The target is phosphoserine phosphatase from Candidatus Marsarchaeota: MSLNRIKLVVFDCDGTLTTGPSSWQLLHEAFGTLRQAEINAELYKSGKISYYEWAKRDVELWRGKKLDKAEPYLKKIKLVEGSEWLFQKLSSAGIKTVVISAGLDPVVQRFVKPLNPYNVFCNRLLTKDGVILGSVELHVDYKKKGEIVRLIMDKMDLCDEQVIAIGDSEADVSMFHVAGMCIAFNPSDAYILPHAKVVVRGNMFDLYKILKRNIKNL

The starting nanobody, numbered sequentially along its chain, is: QVQLVESGGGLVQAGGSLRLSCAASGFTLDDISKYWYRQAPGKEREWVAAIRPRGGTIRYADSVKGRFTISRDNAKNTVYLQMNSLKPEDTAVYYCNVFDLKFRFLGKHYWGQGTQVTVSA

In silico complex, binder last:
């Protein structure tokens, strides 16, 4: 079937649109909280705390820290080459782009805003006057991104054949269960591979070649 | 203001039926995605059924397909969930929900207070 019917392309952010540490890893590095972060992650992985409690505990470690102290660390994160070009190509073809990230808005929005996507879903790090309050507004559970894709498809009245999902890791598998076409882009783990229709390695020009084969007017 | 109020929950024997209602105000139901969710004790909230805007596709979770029917009455601004062939695993608080994708960066869910459904063995 021709993918000229594609109306929506959904992207993960960390590890898909960007290289370098995730927004969570970056803040743990900036504030010196990596050791406690490992403890919290083990509590989550062992089933002792929920995803919400995991996020809450991690963010509490940063209570009172000035967000601008993380600024020198942002250089560790880079947009994948060709990201702005690709988003412009998709937009010009009448395709809506959405970014769904379990990352934190001060970091995620820094890199995603220049892409001018149709919509962005991420988690809100609460601050006042540049100081982290130790609280998070949790909108995206990294294992449940597919629920957000479903909500978008419902609003736009789309079937799965009209949707492409693009991600790099196990966190994106739930999107792959909802979208009609699923691309693993520079996969960071093996868990995503059985769920992907196509695997692409490289930059956004390489991804474009695959998208062009599947979207007639692209 | 957007408001959703559920009713119709209760205690029922396995194999029985219940009809849930969700009265809506502050918006036109036909223009928005409409949902039922449920949350069993000690479980995370899960999606059950959906009606898309303007008479769009109706969808059900696999666990309820064939047993539950979502519908709407635009004149009464009300969403319904007809639940047949109820099983003990259907025991949960049932929530009416609408989702508004107008806001760039965040969608917005509006939730009702929930109504308890208990299915005895």

All structures and binding changes described here are computed predictions, not measurements.

Per the model, Arg104Val probably leaves recognition of the target intact. In the binder's CDR3, Arg104 only grazes target Tyr118 and Asn119, and valine makes similarly light contact with target Gln109, Asn119, Val120 and Phe121. Binder Phe105 loses a backbone hydrogen bond to target Asn119 but comes to rest against target Asp105, perhaps an even trade. The starting design remains the template, the design on which mutations are made.

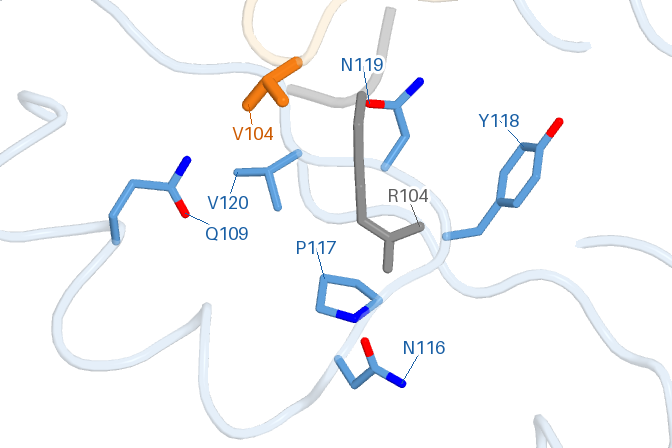
Arg104Val near target Gln109, Tyr118, Asn119 and Val120, with the old side chain gray, the new one orange and target residues blue. These views use one predicted model apiece and draw its polar contacts as dashes; a bond that most other predictions lack is treated as absent in the text.

There is reason to expect that Thr57Phe/Gly107Glu makes binding weaker. In the template, Thr57 of CDR2 brushes target Asp157, and Gly107 of CDR3 brushes target Phe121. The variant cannot be placed reliably on the target, so its contacts are unknown. Either larger side chain might be hard to accommodate, and neither is kept.

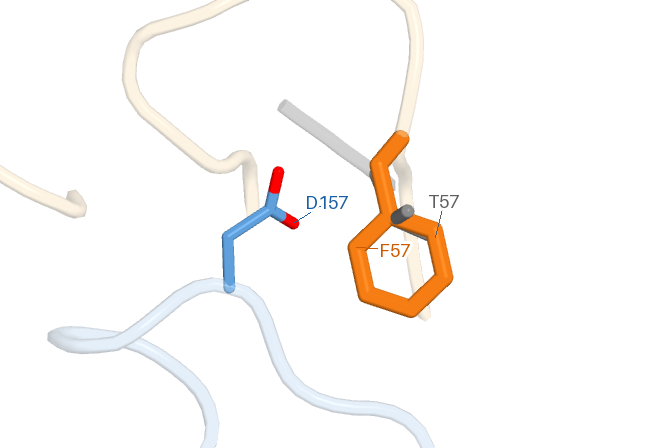
Thr57Phe beside target Asp157, with the variant laid onto the template's pose.

Once Tyr35Trp/Leu106Val is introduced, the nanobody is predicted to become a weaker binder. Tyr35 in CDR1 lies against target Leu151 and Asp154 and hydrogen-bonds to the latter, while Leu106 in CDR3 rests on target His139. The variant has no dependable bound structure. Tryptophan lacks tyrosine's hydroxyl and valine has less reach than leucine, so either could be responsible. The template stands.

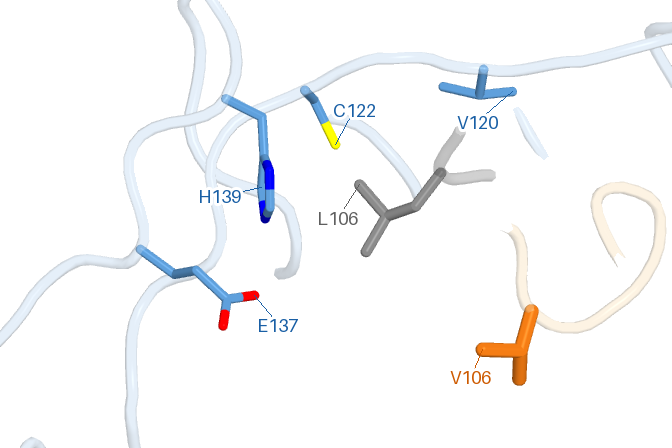
Leu106Val near target Val120, Cys122, Glu137 and His139, with the variant overlaid on the template's pose.

The binder bearing Thr57Pro underperforms the template in the prediction and is set aside. Its bound position is uncertain, and threonine's faint contact with target Asp157 does not explain the loss. Proline removes a backbone NH and restricts the chain, which may disturb the shape of CDR2.

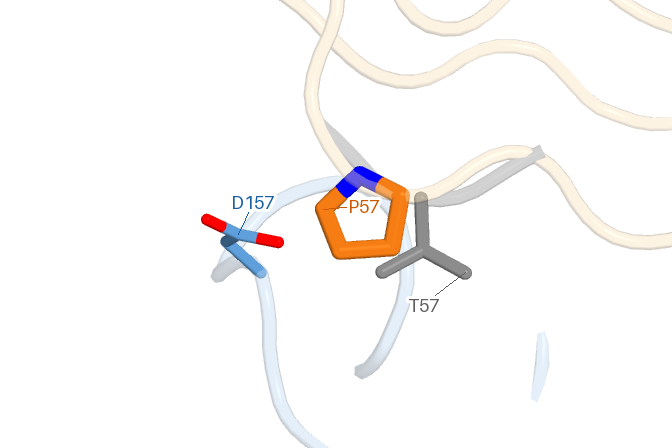
Thr57Pro beside target Asp157.

Between the template and the Ile32Tyr/Phe99Tyr variant, the better predicted binder is the template, which is retained. Ile32 in CDR1 has no lasting contact with the target, whereas Phe99 in CDR3 sits against target Phe121 and Leu151. The model finds no convincing placement for the variant. A hydroxyl may be unwelcome on that hydrophobic patch, but the new ring at binder position 32 could also be the cause.

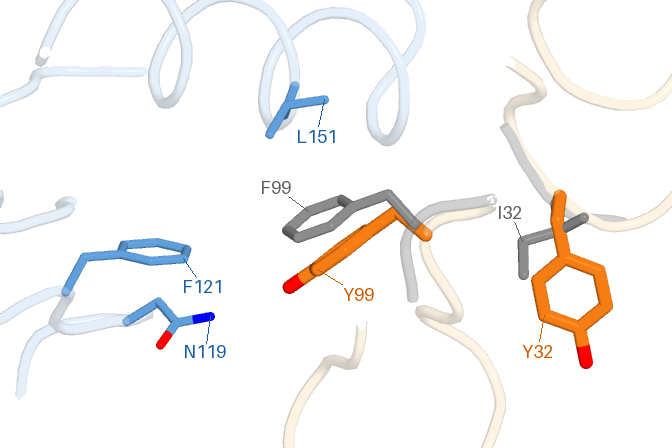
Phe99Tyr and Ile32Tyr with target Asn119, Phe121 and Leu151, the variant superimposed on the template's pose.

Per the model, Thr57Gln probably impairs recognition of the target, so threonine stays. No reliable complex shows what replaces the light contact with target Asp157. Since a flexible polar residue also fares poorly here, threonine's small, branched side chain may matter to CDR2 itself.

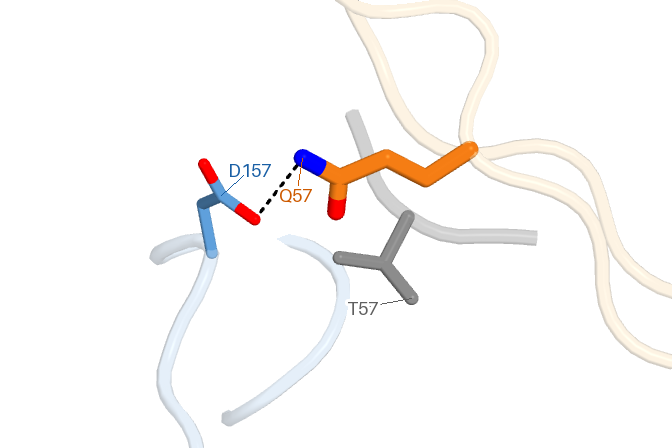
Thr57Gln next to target Asp157.

There is reason to expect that Arg52Lys/Leu106Ser weakens binding. Arg52 in CDR2 forms salt bridges with target Asp154 and Asp157 and a hydrogen bond to the backbone of target Leu158. Lysine keeps the charge but lacks the broad guanidinium group that can engage several partners at once. Serine, meanwhile, replaces the leucine resting on target His139. The variant's contacts are unresolved, the two effects cannot be separated, and both mutations are dropped.

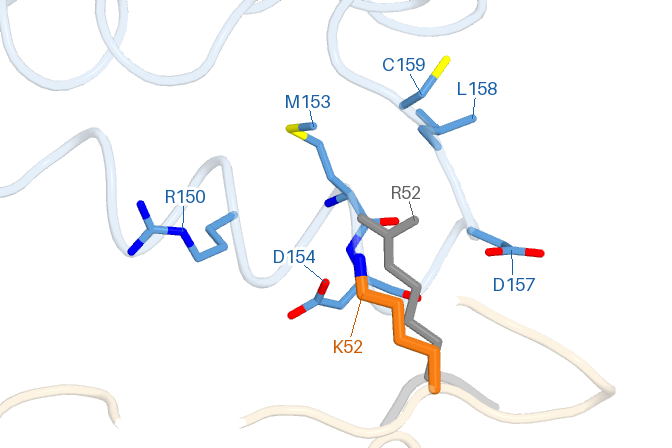
Arg52Lys near target Asp154, Asp157 and Leu158, with the variant laid onto the template's pose.

Once Asp31Glu/Arg52His is introduced, the nanobody is expected to bind less tightly. Asp31 in CDR1 only skims target Lys155, so Arg52 has more to lose. Histidine is shorter and mostly neutral, and is unlikely to sustain the salt bridges to target Asp154 and Asp157. This remains an inference, as the mutations come together and yield no trustworthy complex. The template is unchanged.

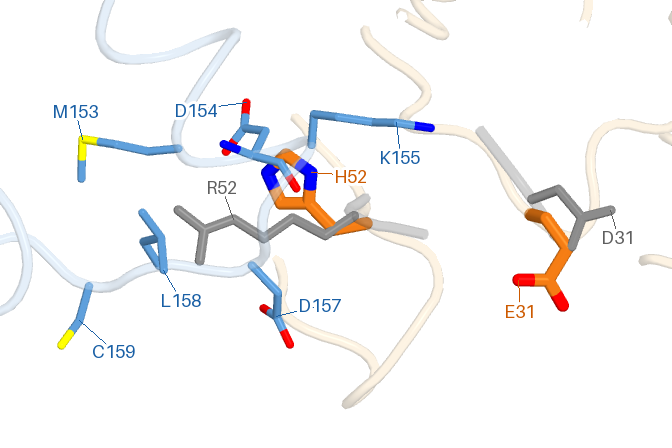
Arg52His and Asp31Glu near target Asp154, Lys155 and Asp157, with the variant overlaid on the template's pose.

The binder bearing Ser33Pro is predicted to outperform the template. Serine at this CDR1 position hardly reaches target Asp154 and Lys155, while proline settles against both. Its ring probably fills space beside this target helix and may also steady the binder's loop. The variant becomes the template.

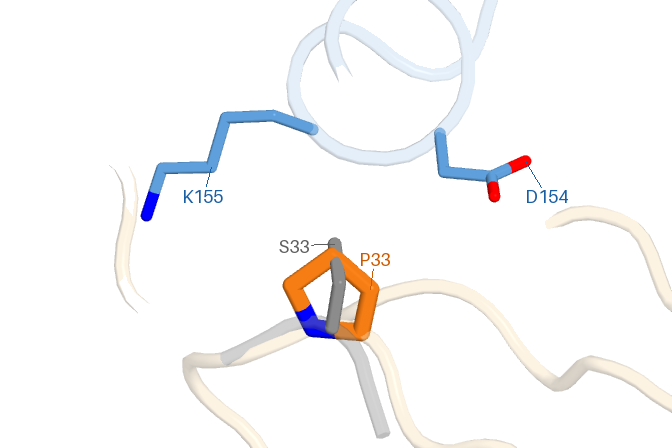
Ser33Pro beside target Asp154 and Lys155.

Of the template and the Arg59Trp/Leu106Arg variant, the better modelled binder is the template, by a wide margin. Arg59 in CDR2 forms a salt bridge with target Asp154 and lies along target Arg150 despite their like charges. Binder Leu106 now contacts target Phe121 as well as His139. The variant cannot be positioned with confidence, but it removes a salt-bridging charge and puts another charge beside aromatic rings, both plausible costs. Neither mutation is carried forward.

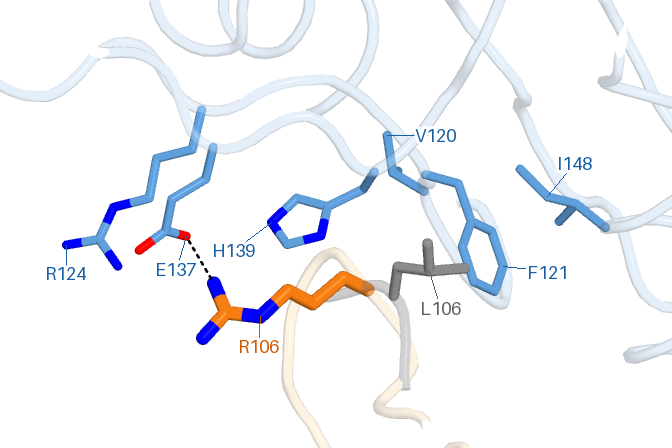
Leu106Arg among target Phe121, Arg124, Glu137 and His139.

Per the model, Arg59Trp alone probably impairs recognition, and it is not kept. The bound arrangement is again uncertain, but losing the salt bridge to target Asp154 seems to outweigh any relief of repulsion from target Arg150. The loss is smaller than with the double mutation, suggesting that Leu106Arg adds harm of its own.

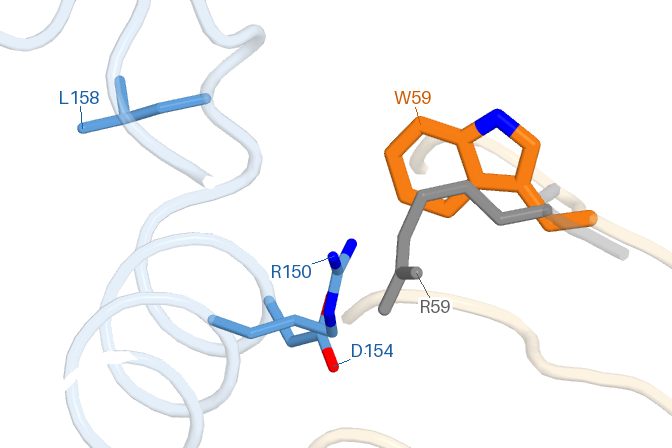
Arg59Trp near target Arg150, Asp154 and Leu158.

There is reason to expect that Leu106Gly makes binding much stronger. Leucine's contacts with target Phe121 and His139 give way to hydrogen bonds from the glycine backbone to target Asn119 and to the backbone of target Val120. Binder Asp100 also gains a salt bridge with target Lys155. Removing the side chain altogether probably lets CDR3 draw up against the target strand, which valine, serine and arginine may not allow. This variant is the new template.

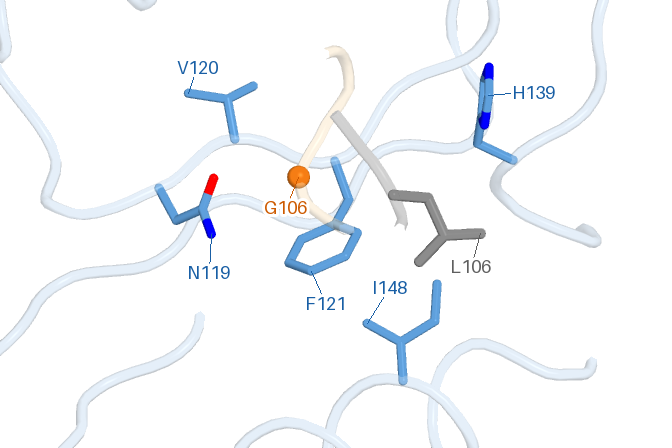
Leu106Gly with target Asn119, Val120, Phe121 and His139.

Once His109Met is introduced, the computed binding becomes weaker. Both side chains at this CDR3 position rest on target Leu151, so the local contact does not explain the result. Elsewhere, binder Leu101 gains contact with target Tyr118, and binder Lys102 gains a backbone hydrogen bond to target Asn119. However, framework Glu44 loses its salt bridge to target Lys144, and binder Arg52 loses a hydrogen bond to the backbone of target Met153. The binder may shift at the expense of these polar contacts. Histidine stays.

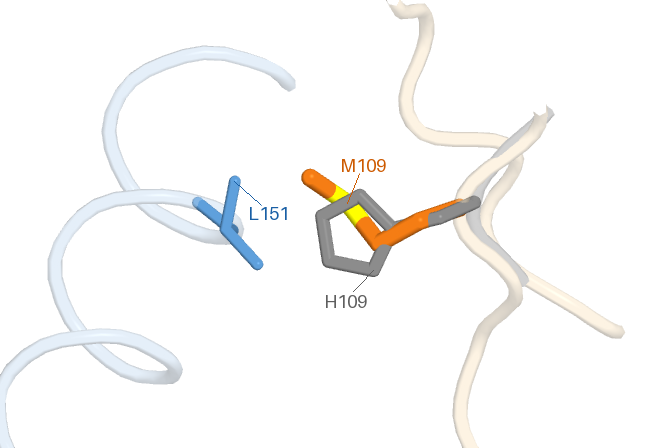
His109Met beside target Leu151.

The binder bearing Arg52Glu/Arg104Gln is predicted to fall far short of the template and is discarded. It has no credible bound structure. Glutamine removes a positive charge near target Arg124, which seems unlikely to hurt. Glutamate is the stronger suspect, since it puts a negative charge where arginine pairs with target Asp154 and Asp157.

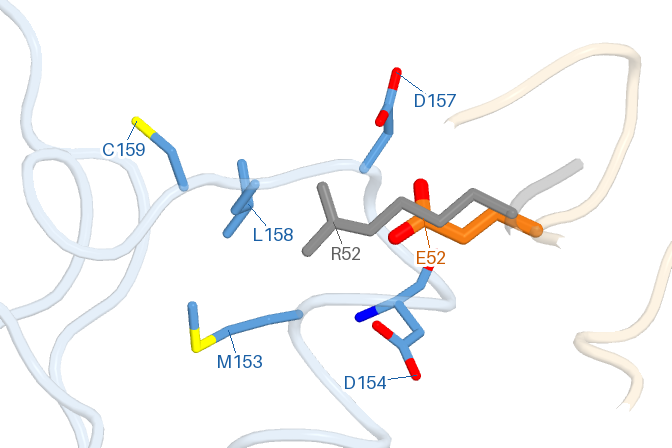
Arg52Glu near target Met153, Asp154, Asp157 and Leu158.

Between the template and the Arg52Met variant, the model favors the template, which is kept. Methionine still lies against target Asp154, but the salt bridges to target Asp154 and Asp157 and the hydrogen bonds to the backbone of target Met153 and Leu158 are gone. This isolated mutation suggests that a long side chain is not enough without arginine's charge and hydrogen-bond donors.

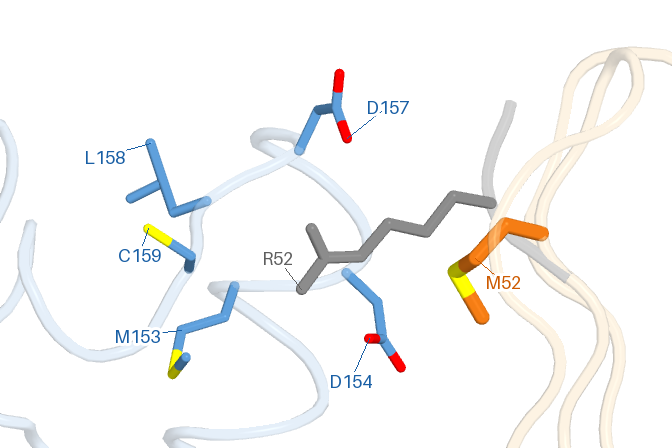
Arg52Met with target Met153, Asp154, Asp157 and Leu158.

Per the model, Leu101Ala probably impairs recognition severely. Leu101 in CDR3 nestles against target Phe121 and Lys155, whereas alanine only grazes target Asn119 and Lys155. Binder Asp100 also loses its salt bridge to target Lys155, and binder Arg52 its hydrogen bond to target Met153. Leucine appears to be a hydrophobic anchor between the target's strand and helix that holds other contacts in place, and it is retained.

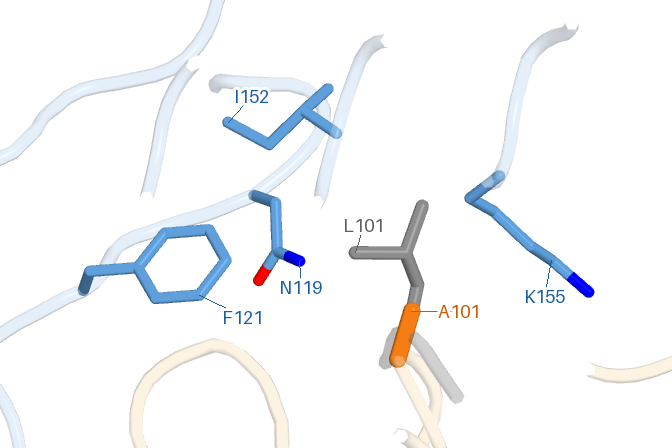
Leu101Ala among target Asn119, Phe121, Ile152 and Lys155.

There is reason to expect that Pro33Thr/Arg104Lys makes binding stronger. Threonine gives up proline's contact with target Lys155 but stays against target Asp154 and adds a hydrogen bond to its backbone, which proline cannot donate. Binder Arg104 sits near the like charge of target Arg124, while lysine instead lightly meets target Gln109 and Val120. The new hydrogen bond, reduced repulsion or both could account for the gain. Both mutations are kept.

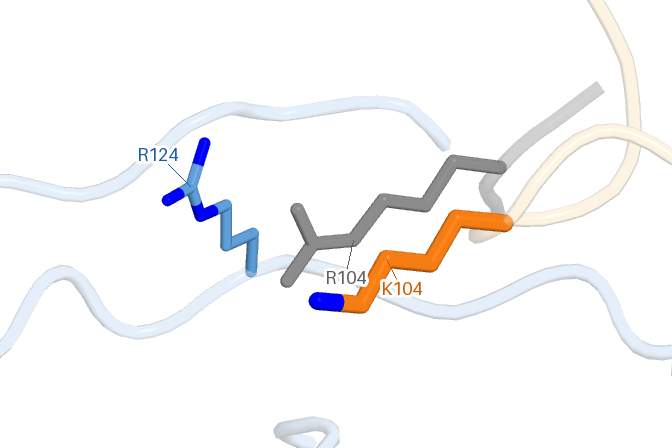
Arg104Lys with target Arg124.

The best design carries Ser33Thr/Arg104Lys/Leu106Gly, has a confidently modelled interface and is predicted to bind far better than the starting nanobody: QVQLVESGGGLVQAGGSLRLSCAASGFTLDDITKYWYRQAPGKEREWVAAIRPRGGTIRYADSVKGRFTISRDNAKNTVYLQMNSLKPEDTAVYYCNVFDLKFKFGGKHYWGQGTQVTVSA

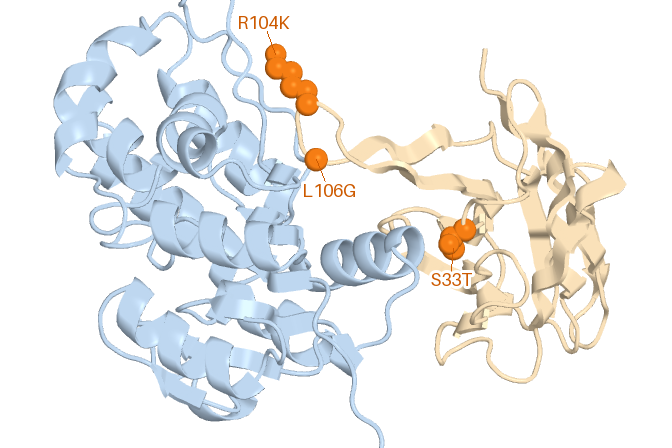
The whole final complex, with the target pale blue, the binder pale orange and the side chains that differ from the start as orange spheres.

The predictions favor a binder that surrounds target Asp154 and Asp157 with positive charge and hydrogen-bond donors. On the binder, Arg52 bridges both aspartates, Arg59 adds a salt bridge to target Asp154, and Tyr35 and Thr33 hydrogen-bond to that same residue. The neighboring surface of target Phe121, Leu151 and Ile152 calls for hydrophobic bulk, supplied by binder Leu101 and Phe99, with the clearest evidence for the leucine. Along the target strand at Asn119 and Val120, the model prefers backbone hydrogen bonding through glycine at binder position 106. Acidic side chains at binder positions 44 and 100 pair with target Lys144 and Lys155, though neither is tested by mutation.

The predictions argue against neutralizing binder Arg52 or Arg59, placing an acid opposite the target's aspartates, shrinking binder Leu101 or restoring bulk at binder position 106. They also favor keeping the binder's Thr57 and His109, whose modest contacts understate their sensitivity, while its position 104 appears more tolerant of change.